# Fitting a minibinder to a phospholipid N-methyltransferase

How can a small protein grip a surface that mixes greasy side chains with polar groups? This site on a phospholipid N-methyltransferase from Actinomycetes combines a largely hydrophobic N-terminal helix with loops bearing tryptophans. Burying nonpolar surface is generally favorable, but polar groups that lose their water need new partners.

Target sequence: MSFLLEFVRAPLLVGAVAPSSSALARVATTVVPRTGAPVVVELGPGNGSFTGAIQQRLAGRGRHIAVELNQRFAERLRGLHPGVDVANVDAADLGTVLTDRGLDTADVIVSGLPWAAFSTGRQLAVLSGVVAALPPHGVFTTFAYVHARWAGPARRLLDSLHVHFDEVVVGRTVWANLPPALVYHCRRPNERG

Starting binder, 63 residues: NDLKTFKKFYKLFEILVKKFSEKELIKIDKFFKELDWDEVDPPENYSPEEFAEKFIKLWKKWQ

Predicted structure:
């Protein structure tokens, strides 16, 4: 079945799928430092497209903690990426994931989560955990499908990002992804959010 | 704005879907992902009709 055909038939349903392109993964993970020993959290790795890109940038440095709700995906990810510390829990429990590992914060949080499929309450719960886990220099990235950005759940996410971060940069469209997507780069988490 | 972007994006894909068979569209899906978008003036700079023409020419060369 062609993606283009599915999109024309039901464009809003297409916006709920996880990304799979290396082009989007590269953009979403550019914030992972190529030096030092950063703590990188990955939310919603799914099939591991962002996971591989993070591993390439880390090249054995630092820590890579992946938070995956689905037990089968978590087990597969552990097999494919031995260097990744996979926590099989809800992304809303990020705080506990960090404290169980003796950590207070993460330097970078990369999200592959399907935010547009989340209820308002679930968006808030997960995003609150993200903000609490970031130090002042921390960076959060997540993606949005271009065609779905006008819809309520996508607008709600972006509005929430502006509430919680002093800097939200909307990246250029990654046309090599299908459906085309872009990355929000969020910095300077604020405590009032 | 985002609604205008959706409408242009939808129209572009609608043109392609109407022009090609499903077998061709499966190959076009692959081409879309493989195209060097750094070398292509982005769809935002064109009407959907104009970009569809440009894209189809690139597709024919790729084959």
């Amino acid at each position: 079945m062609s993606f283009l055909l599915e999109f024309v038939r039901a464009p809003l349903l297409v916006g709920a799928v996880a990304p799979s392109s290396s082009a989007l993964a590269r953009v979403a993970t550019t914030v992972v430092p190529r030096t030092g020993a950063p703590v990188v959290v990955e939310l919603g790795p799914g099939n591991g497209s962002f996971t591989g890109a993070i591993q390439q940038r880390l090249a054995g440095r630092g820590r890579h903690i992946a938070v995956e709700l689905n037990q089968r995906f978590a087990e597969r990810l552990r097999g494919l990426h031995p260097g990744v510390d996979v926590a099989n829990v809800d992304a809303a429990d990020l705080g506990t994931v960090l404290t169980d590992r003796g950590l207070d914060t993460a330097d970078v949080i990369v999200s592959g989560l399907p935010w547009a499929a989340f209820s308002t309450g679930r968006q808030l719960a997960v995003l609150s955990g993200v903000v609490a886990a970031l130090p002042p220099h921390g960076v959060f990235t997540t993606f949005a499908y271009v065609h779905a950005r006008w819809a309520g759940p996508a607008r709600r996410l972006l509005d929430s990002l502006h509430v919680h971060f002093d800097e939200v940069v909307v990246g250029r469209t990654v046309w090599a992804n299908l459906p085309p997507a872009l990355v929000y780069h969020c910095r300077r988490p604020n405590e009032r959010g | 704005n985002d609604l205008k972007t959706f409408k242009k994006f939808y129209k572009l894909f609608e043109i392609l879907v109407k022009k090609f068979s499903e077998k061709e569209l499966i190959k076009i899906d692959k081409f879309f992902k493989e195209l060097d978008w750094d070398e292509v003036d982005p769809p935002e700079n064109y009407s959907p009709e104009e970009f569809a023409e440009k894209f189809i020419k690139l597709w024919k060369k790729w084959q």

All structures here are computer models, and every effect on binding is predicted from them rather than measured. Each candidate adds mutations to the best design so far, initially the starting binder, and is compared with it.

## 1. Phe6→Trp and Lys33→Phe

Is the candidate with Phe6→Trp and Lys33→Phe predicted to bind less well than the starting binder?

Result: Yes, far less well. Beforehand, binder Phe6 in helix 1 rests against target Pro11, His147 and Trp150, while Lys33 in helix 2 touches target Leu178. The candidate cannot be placed reliably, so its contacts are unknown and neither mutation can be blamed alone.

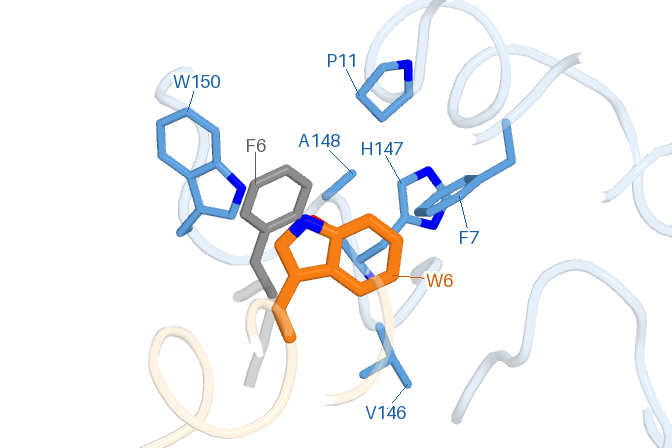
Phe6→Trp overlaid on the earlier pose, with the old side chain gray, the new one orange and target residues, including Pro11, His147 and Trp150, blue. In every panel, a dashed line is a polar contact in that particular model; the description keeps to bonds found in a majority of the models.

## 2. Leu16→Arg

Is predicted binding preserved, improved or reduced following Leu16→Arg?

Result: Greatly reduced. Leu16, in binder helix 1, lies against target Leu4. The arginine candidate yields no dependable pose, but a plausible explanation is that a charged group suits this hydrocarbon neighbor poorly.

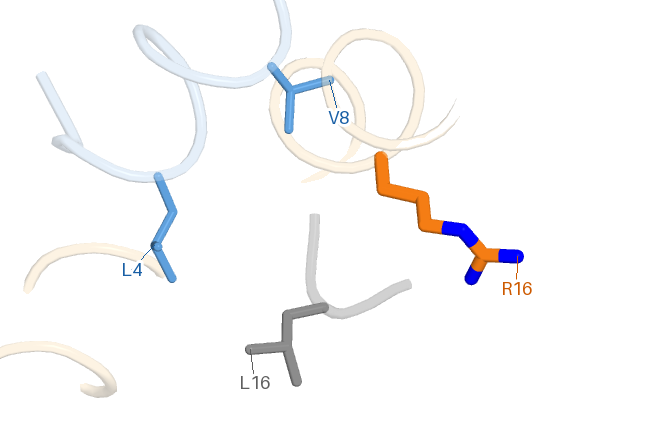
Leu16→Arg overlaid on the earlier pose, beside target Leu4 and Val8.

## 3. Phe9→Leu and Asp29→Glu

Do Phe9→Leu and Asp29→Glu strengthen the binder's modelled hold on the target?

Result: Yes, greatly, and both are carried forward. In helix 1, Phe9 touches only target Trp175, whereas Leu9 also meets target His147 and Pro180. In helix 2, Glu29 keeps aspartate's hydrogen bonds to target Ser2 and the backbone of Phe3 and Leu4, and adds packing against Leu4.

Elsewhere, binder Glu22 gains a hydrogen bond to the target's Ser2 backbone, binder Leu25 meets target Leu5, and binder Glu44 loses its bond to target Thr173. The smaller leucine and longer acid may let the helices settle more snugly, but their contributions cannot be separated.

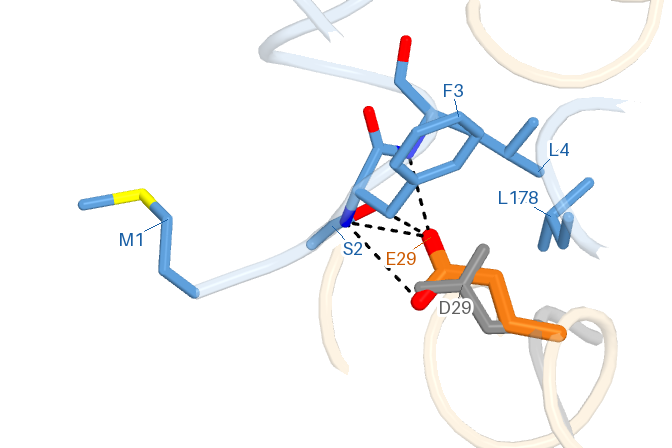
Asp29→Glu with target Ser2, Phe3, Leu4 and Leu178.

## 4. Leu16→Phe

What happens to binding when the binder carries Leu16→Phe?

Result: Binding is predicted to improve, and Phe16 is kept. In the best design so far, Leu16 only grazes target Leu4. Phenylalanine packs against it, probably because the larger nonpolar side chain spans the gap. Binder Phe13 also gains contact with target Phe3, and binder Pro42 with target Trp175.

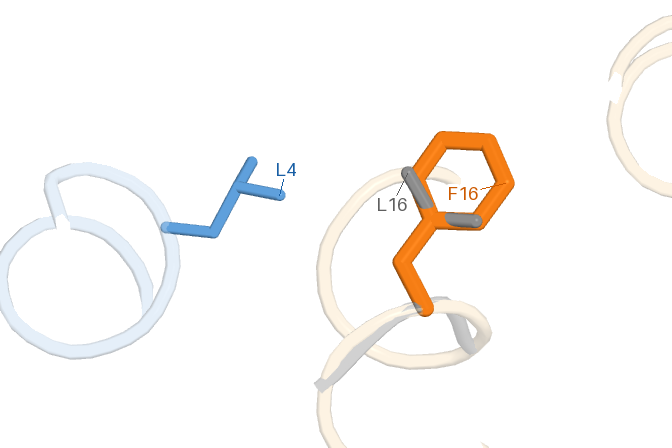
Leu16→Phe beside target Leu4.

## 5. Leu3→Glu and Tyr10→Ile

With Leu3→Glu and Tyr10→Ile, is the candidate expected to bind less well than the best design so far?

Result: Yes, by a wide margin. In helix 1, Glu3 still touches target Trp150 but brings a charge where leucine offers hydrocarbon. Ile10 retains tyrosine's contacts with target Phe7 and Pro11, yet loses both the packing and the backbone hydrogen bond at target Val8. Binder Glu14 now touches that valine, while binder Phe13 leaves target Phe3. Either mutation could account for the decline.

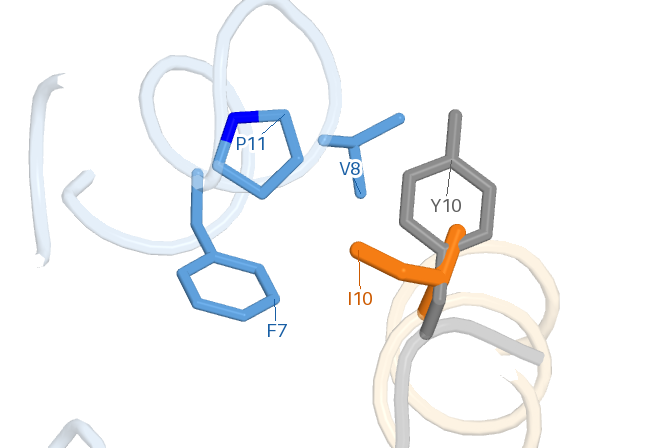
Tyr10→Ile with target Phe7, Val8 and Pro11.

## 6. Glu29→Leu

Does Glu29→Leu preserve, improve or reduce computed binding?

Result: It reduces it sharply. Binder Glu29 hydrogen-bonds to target Ser2 and the backbone of Phe3 and Leu4, where a helix begins. Backbone NH groups in a first turn lack partners within their helix, and a carboxylate can cap them. Leucine's side chain cannot, which likely explains the loss, although there is no trustworthy pose to inspect.

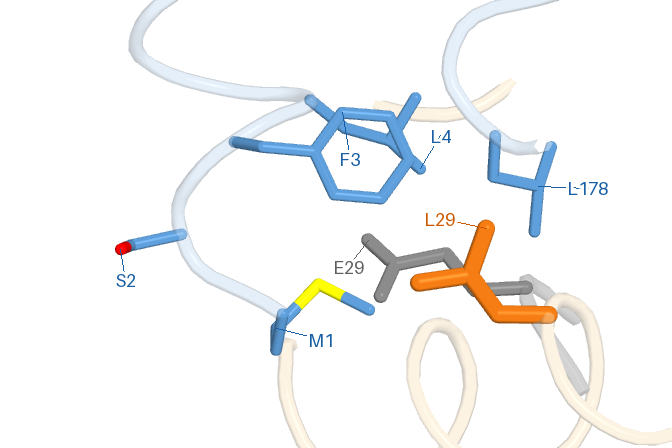
Glu29→Leu with target Ser2, Phe3, Leu4 and Leu178.

## 7. Tyr10→Gly and Glu29→Trp

Do Tyr10→Gly and Glu29→Trp tighten the binder's grip?

Result: No, predicted binding becomes much weaker. Glycine removes the side chain that meets target Phe7, Val8 and Pro11, and tends to destabilize helices. Tryptophan replaces the acid at the start of the target helix with a bulky ring. Both could hurt, but the binder's placement is uncertain and the effects are entangled.

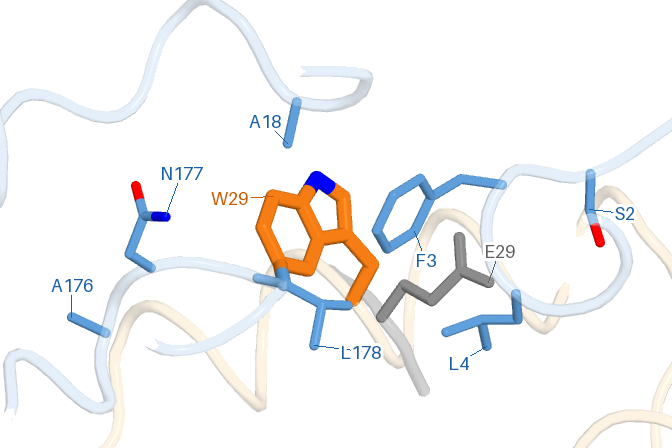
Glu29→Trp with target Ser2, Phe3, Leu4, Asn177 and Leu178.

## 8. Phe13→Ile

How does binding respond to Phe13→Ile?

Result: Modelled binding probably deteriorates. From helix 1, Phe13 reaches target Phe3, Leu4, Phe7 and Pro180, bridging the N-terminal helix and a loop. Ile13 keeps only Leu4 and Phe7. Binder Leu9 also loses target Trp175, and binder Phe16 loses target Leu4, suggesting that the broad ring supports its neighbors' packing too.

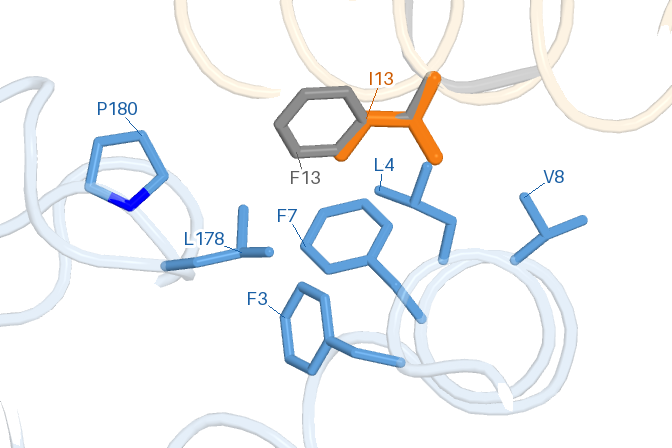
Phe13→Ile among target Phe3, Leu4, Phe7 and Pro180.

## 9. Phe6→Met

Is the Phe6→Met candidate predicted to bind less well than the best design so far?

Result: Yes, less well. Methionine touches the same target residues as phenylalanine, Pro11, His147 and Trp150, so the contacts alone do not explain it. A flat, rigid ring may fit among these cyclic side chains better than a flexible chain does.

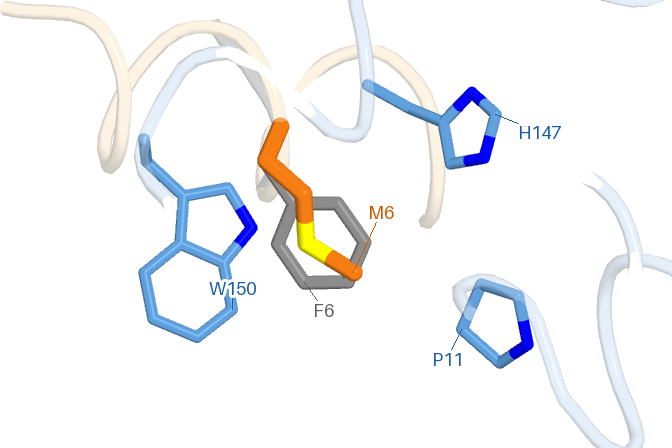
Phe6→Met with target Pro11, His147 and Trp150.

## 10. Glu44→Asp

Following Glu44→Asp, is computed binding preserved, improved or reduced?

Result: Roughly preserved, and the design keeps Glu44. In this binder loop, the shorter acid still touches target Trp175 but no longer hydrogen-bonds to it. Binder Leu9 loses target Pro180, and binder Phe13 loses target Phe3. These interactions appear to contribute little here.

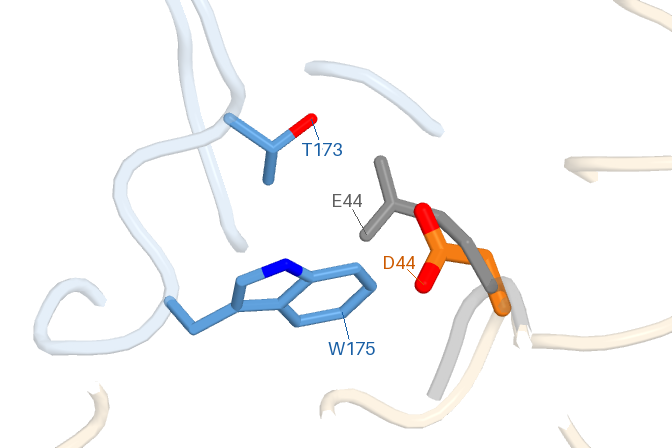
Glu44→Asp near target Thr173 and Trp175.

## 11. Phe32→Trp

Does Phe32→Trp strengthen the binder's hold on the target?

Result: Yes, it strengthens predicted binding and is carried forward. Phe32, in helix 2, lies against target Trp175 and Leu178. Tryptophan keeps the Leu178 contact and trades packing on Trp175 for a hydrogen bond to its backbone. The indole NH, a donor that phenylalanine lacks, plausibly supplies the gain. It comes even though binder Phe13 loses target Phe3 and Pro180, and binder Glu44 loses its hydrogen bond to target Trp175.

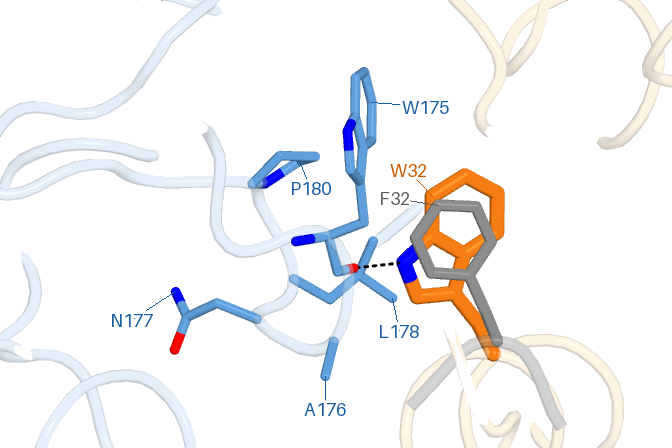
Phe32→Trp beside target Trp175, Ala176, Asn177 and Leu178.

## 12. Phe6→Tyr and Glu22→His

What happens to binding with Phe6→Tyr and Glu22→His?

Result: Predicted binding stays about level, and neither is adopted. Tyr6 keeps the contacts with target Pro11, His147 and Trp150. His22, in helix 2, loses glutamate's hydrogen bond to the target's Ser2 backbone, but still touches Ser2 and Leu5 and adds target Met1. Both seem tolerated, though opposing effects could cancel.

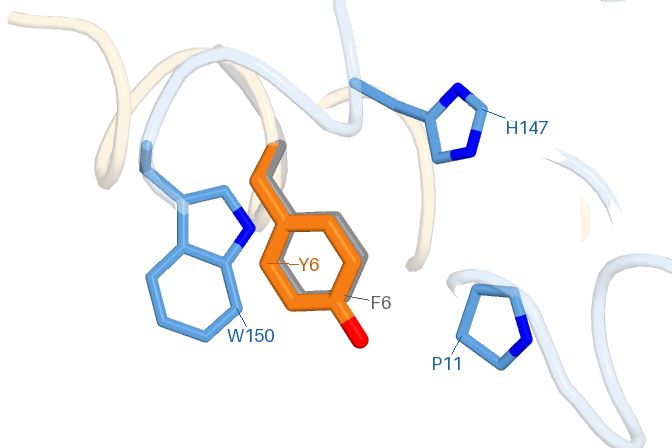
Phe6→Tyr with target Pro11, His147 and Trp150.

## 13. Leu9→Ile and Ile28→His

Do Leu9→Ile and Ile28→His leave the candidate binding less well in the model?

Result: Yes, far less well. Beforehand, binder Leu9 contacts target His147 and Trp175, while Ile28 in helix 2 merely brushes target Leu4. No convincing pose emerges afterward. Branching nearer the backbone may spoil the fit at position 9, or histidine may disturb the binder's own packing, but the cause is unresolved.

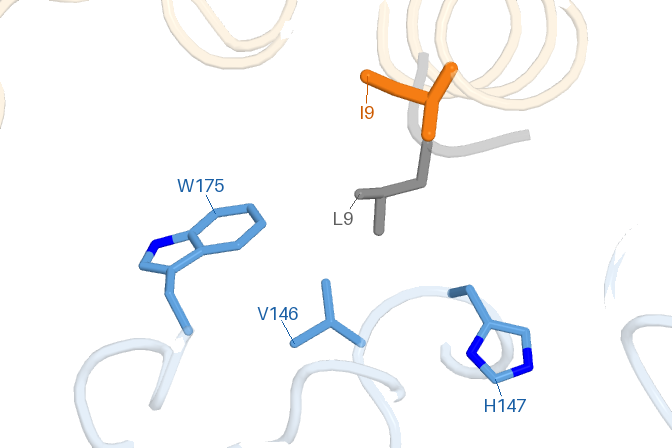
Leu9→Ile overlaid on the earlier pose, near target Val146, His147 and Trp175.

## 14. Ile26→Val

Is expected binding preserved, improved or reduced after Ile26→Val?

Result: Essentially preserved, and Ile26 stays. Either side chain touches target Ser2 from binder helix 2, so isoleucine's extra carbon seems to add little.

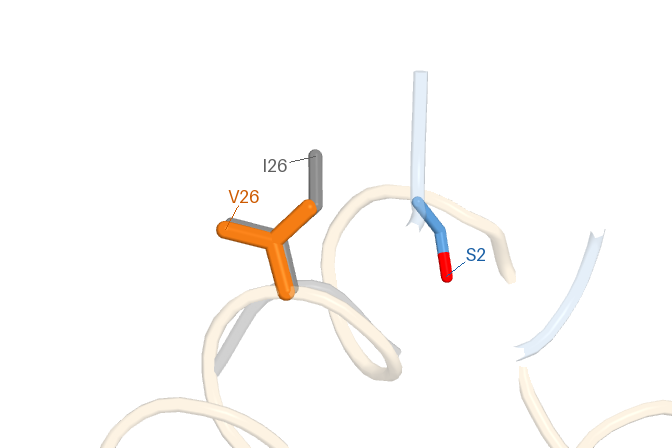
Ile26→Val beside target Ser2.

## 15. Leu3→Glu and Phe6→Met

Do Leu3→Glu and Phe6→Met give the binder a firmer hold?

Result: No, computed binding is far weaker. Glu3 loses target Trp150 and finds no lasting partner, while Met6 keeps target His147 and Trp150 but loses Pro11. Binder Asp2 and Tyr10 stop packing against target Arg149 and Val8, respectively, although binder Leu9 gains target Val146. Phe6→Met alone costs less in candidate 9, which suggests that Glu3 adds harm, though the parent designs differ.

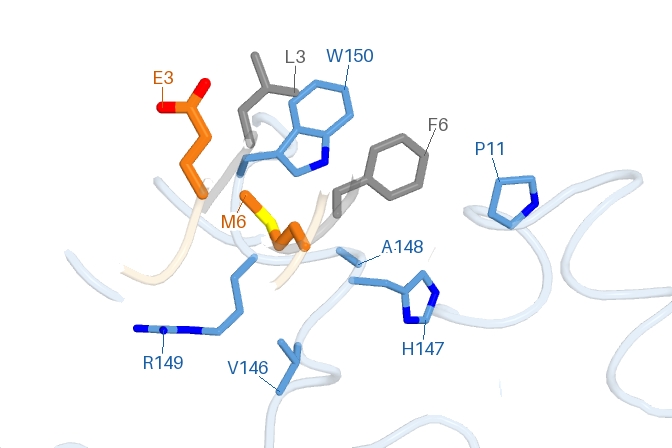
Phe6→Met and Leu3→Glu with target Pro11, His147, Arg149 and Trp150.

## 16. Tyr10→Phe and Trp32→Asp

What becomes of binding when the binder carries Tyr10→Phe and Trp32→Asp?

Result: It is predicted to deteriorate severely. Phenylalanine lacks the hydroxyl that bonds to the target's Val8 backbone. Aspartate offers neither a donor for the target's Trp175 backbone nor a ring to cover target Leu178. Either loss may matter, but the candidate has no reliable pose and neither mutation is tested alone.

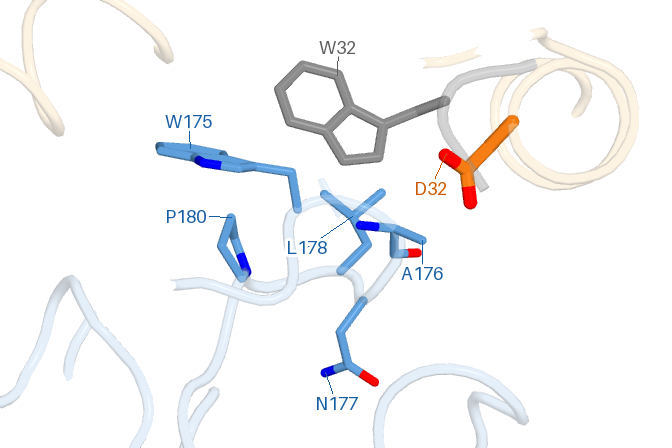
Trp32→Asp overlaid on the earlier pose, near target Trp175, Leu178 and Pro180.

## What this target wants from a binder

The best design overall is candidate 11, carrying Phe9→Leu, Leu16→Phe, Asp29→Glu and Phe32→Trp. Its interface is modelled with confidence, and it is predicted to bind far better than the start.

Final sequence: NDLKTFKKLYKLFEIFVKKFSEKELIKIEKFWKELDWDEVDPPENYSPEEFAEKFIKLWKKWQ

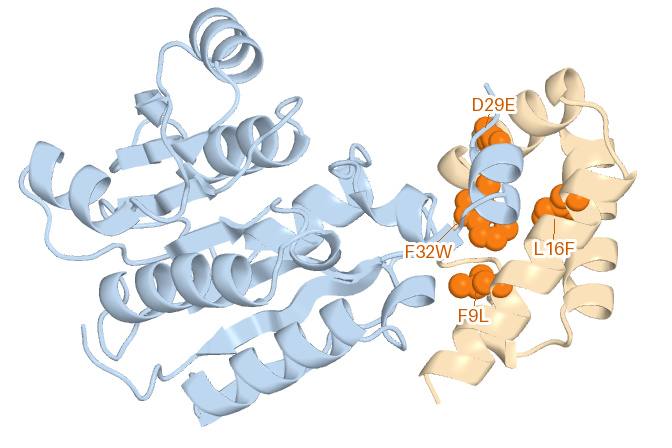
The final complex, with the target pale blue, the binder pale orange and side chains that differ from the start as orange spheres.

The predictions favor a hydrophobic face on binder helix 1, with aromatic rings at position 6 against target Pro11, His147 and Trp150, at 13 against target Leu4 and Phe7, and at 16 against target Leu4. Binder Leu3, Leu9 and Tyr10 also seem worth keeping, although that evidence comes only from paired mutations.

On binder helix 2, they favor side chains that both pack and hydrogen-bond to the target backbone: glutamate at 29 to cap the N-terminal helix, and tryptophan at 32 to meet the Trp175 loop. Binder positions 26 and 44 tolerate conservative shortening. The changes to avoid are arginine at 16, a nonpolar residue at 29, loss of the ring at 6 or 13, and probably an acid at 3 or 32.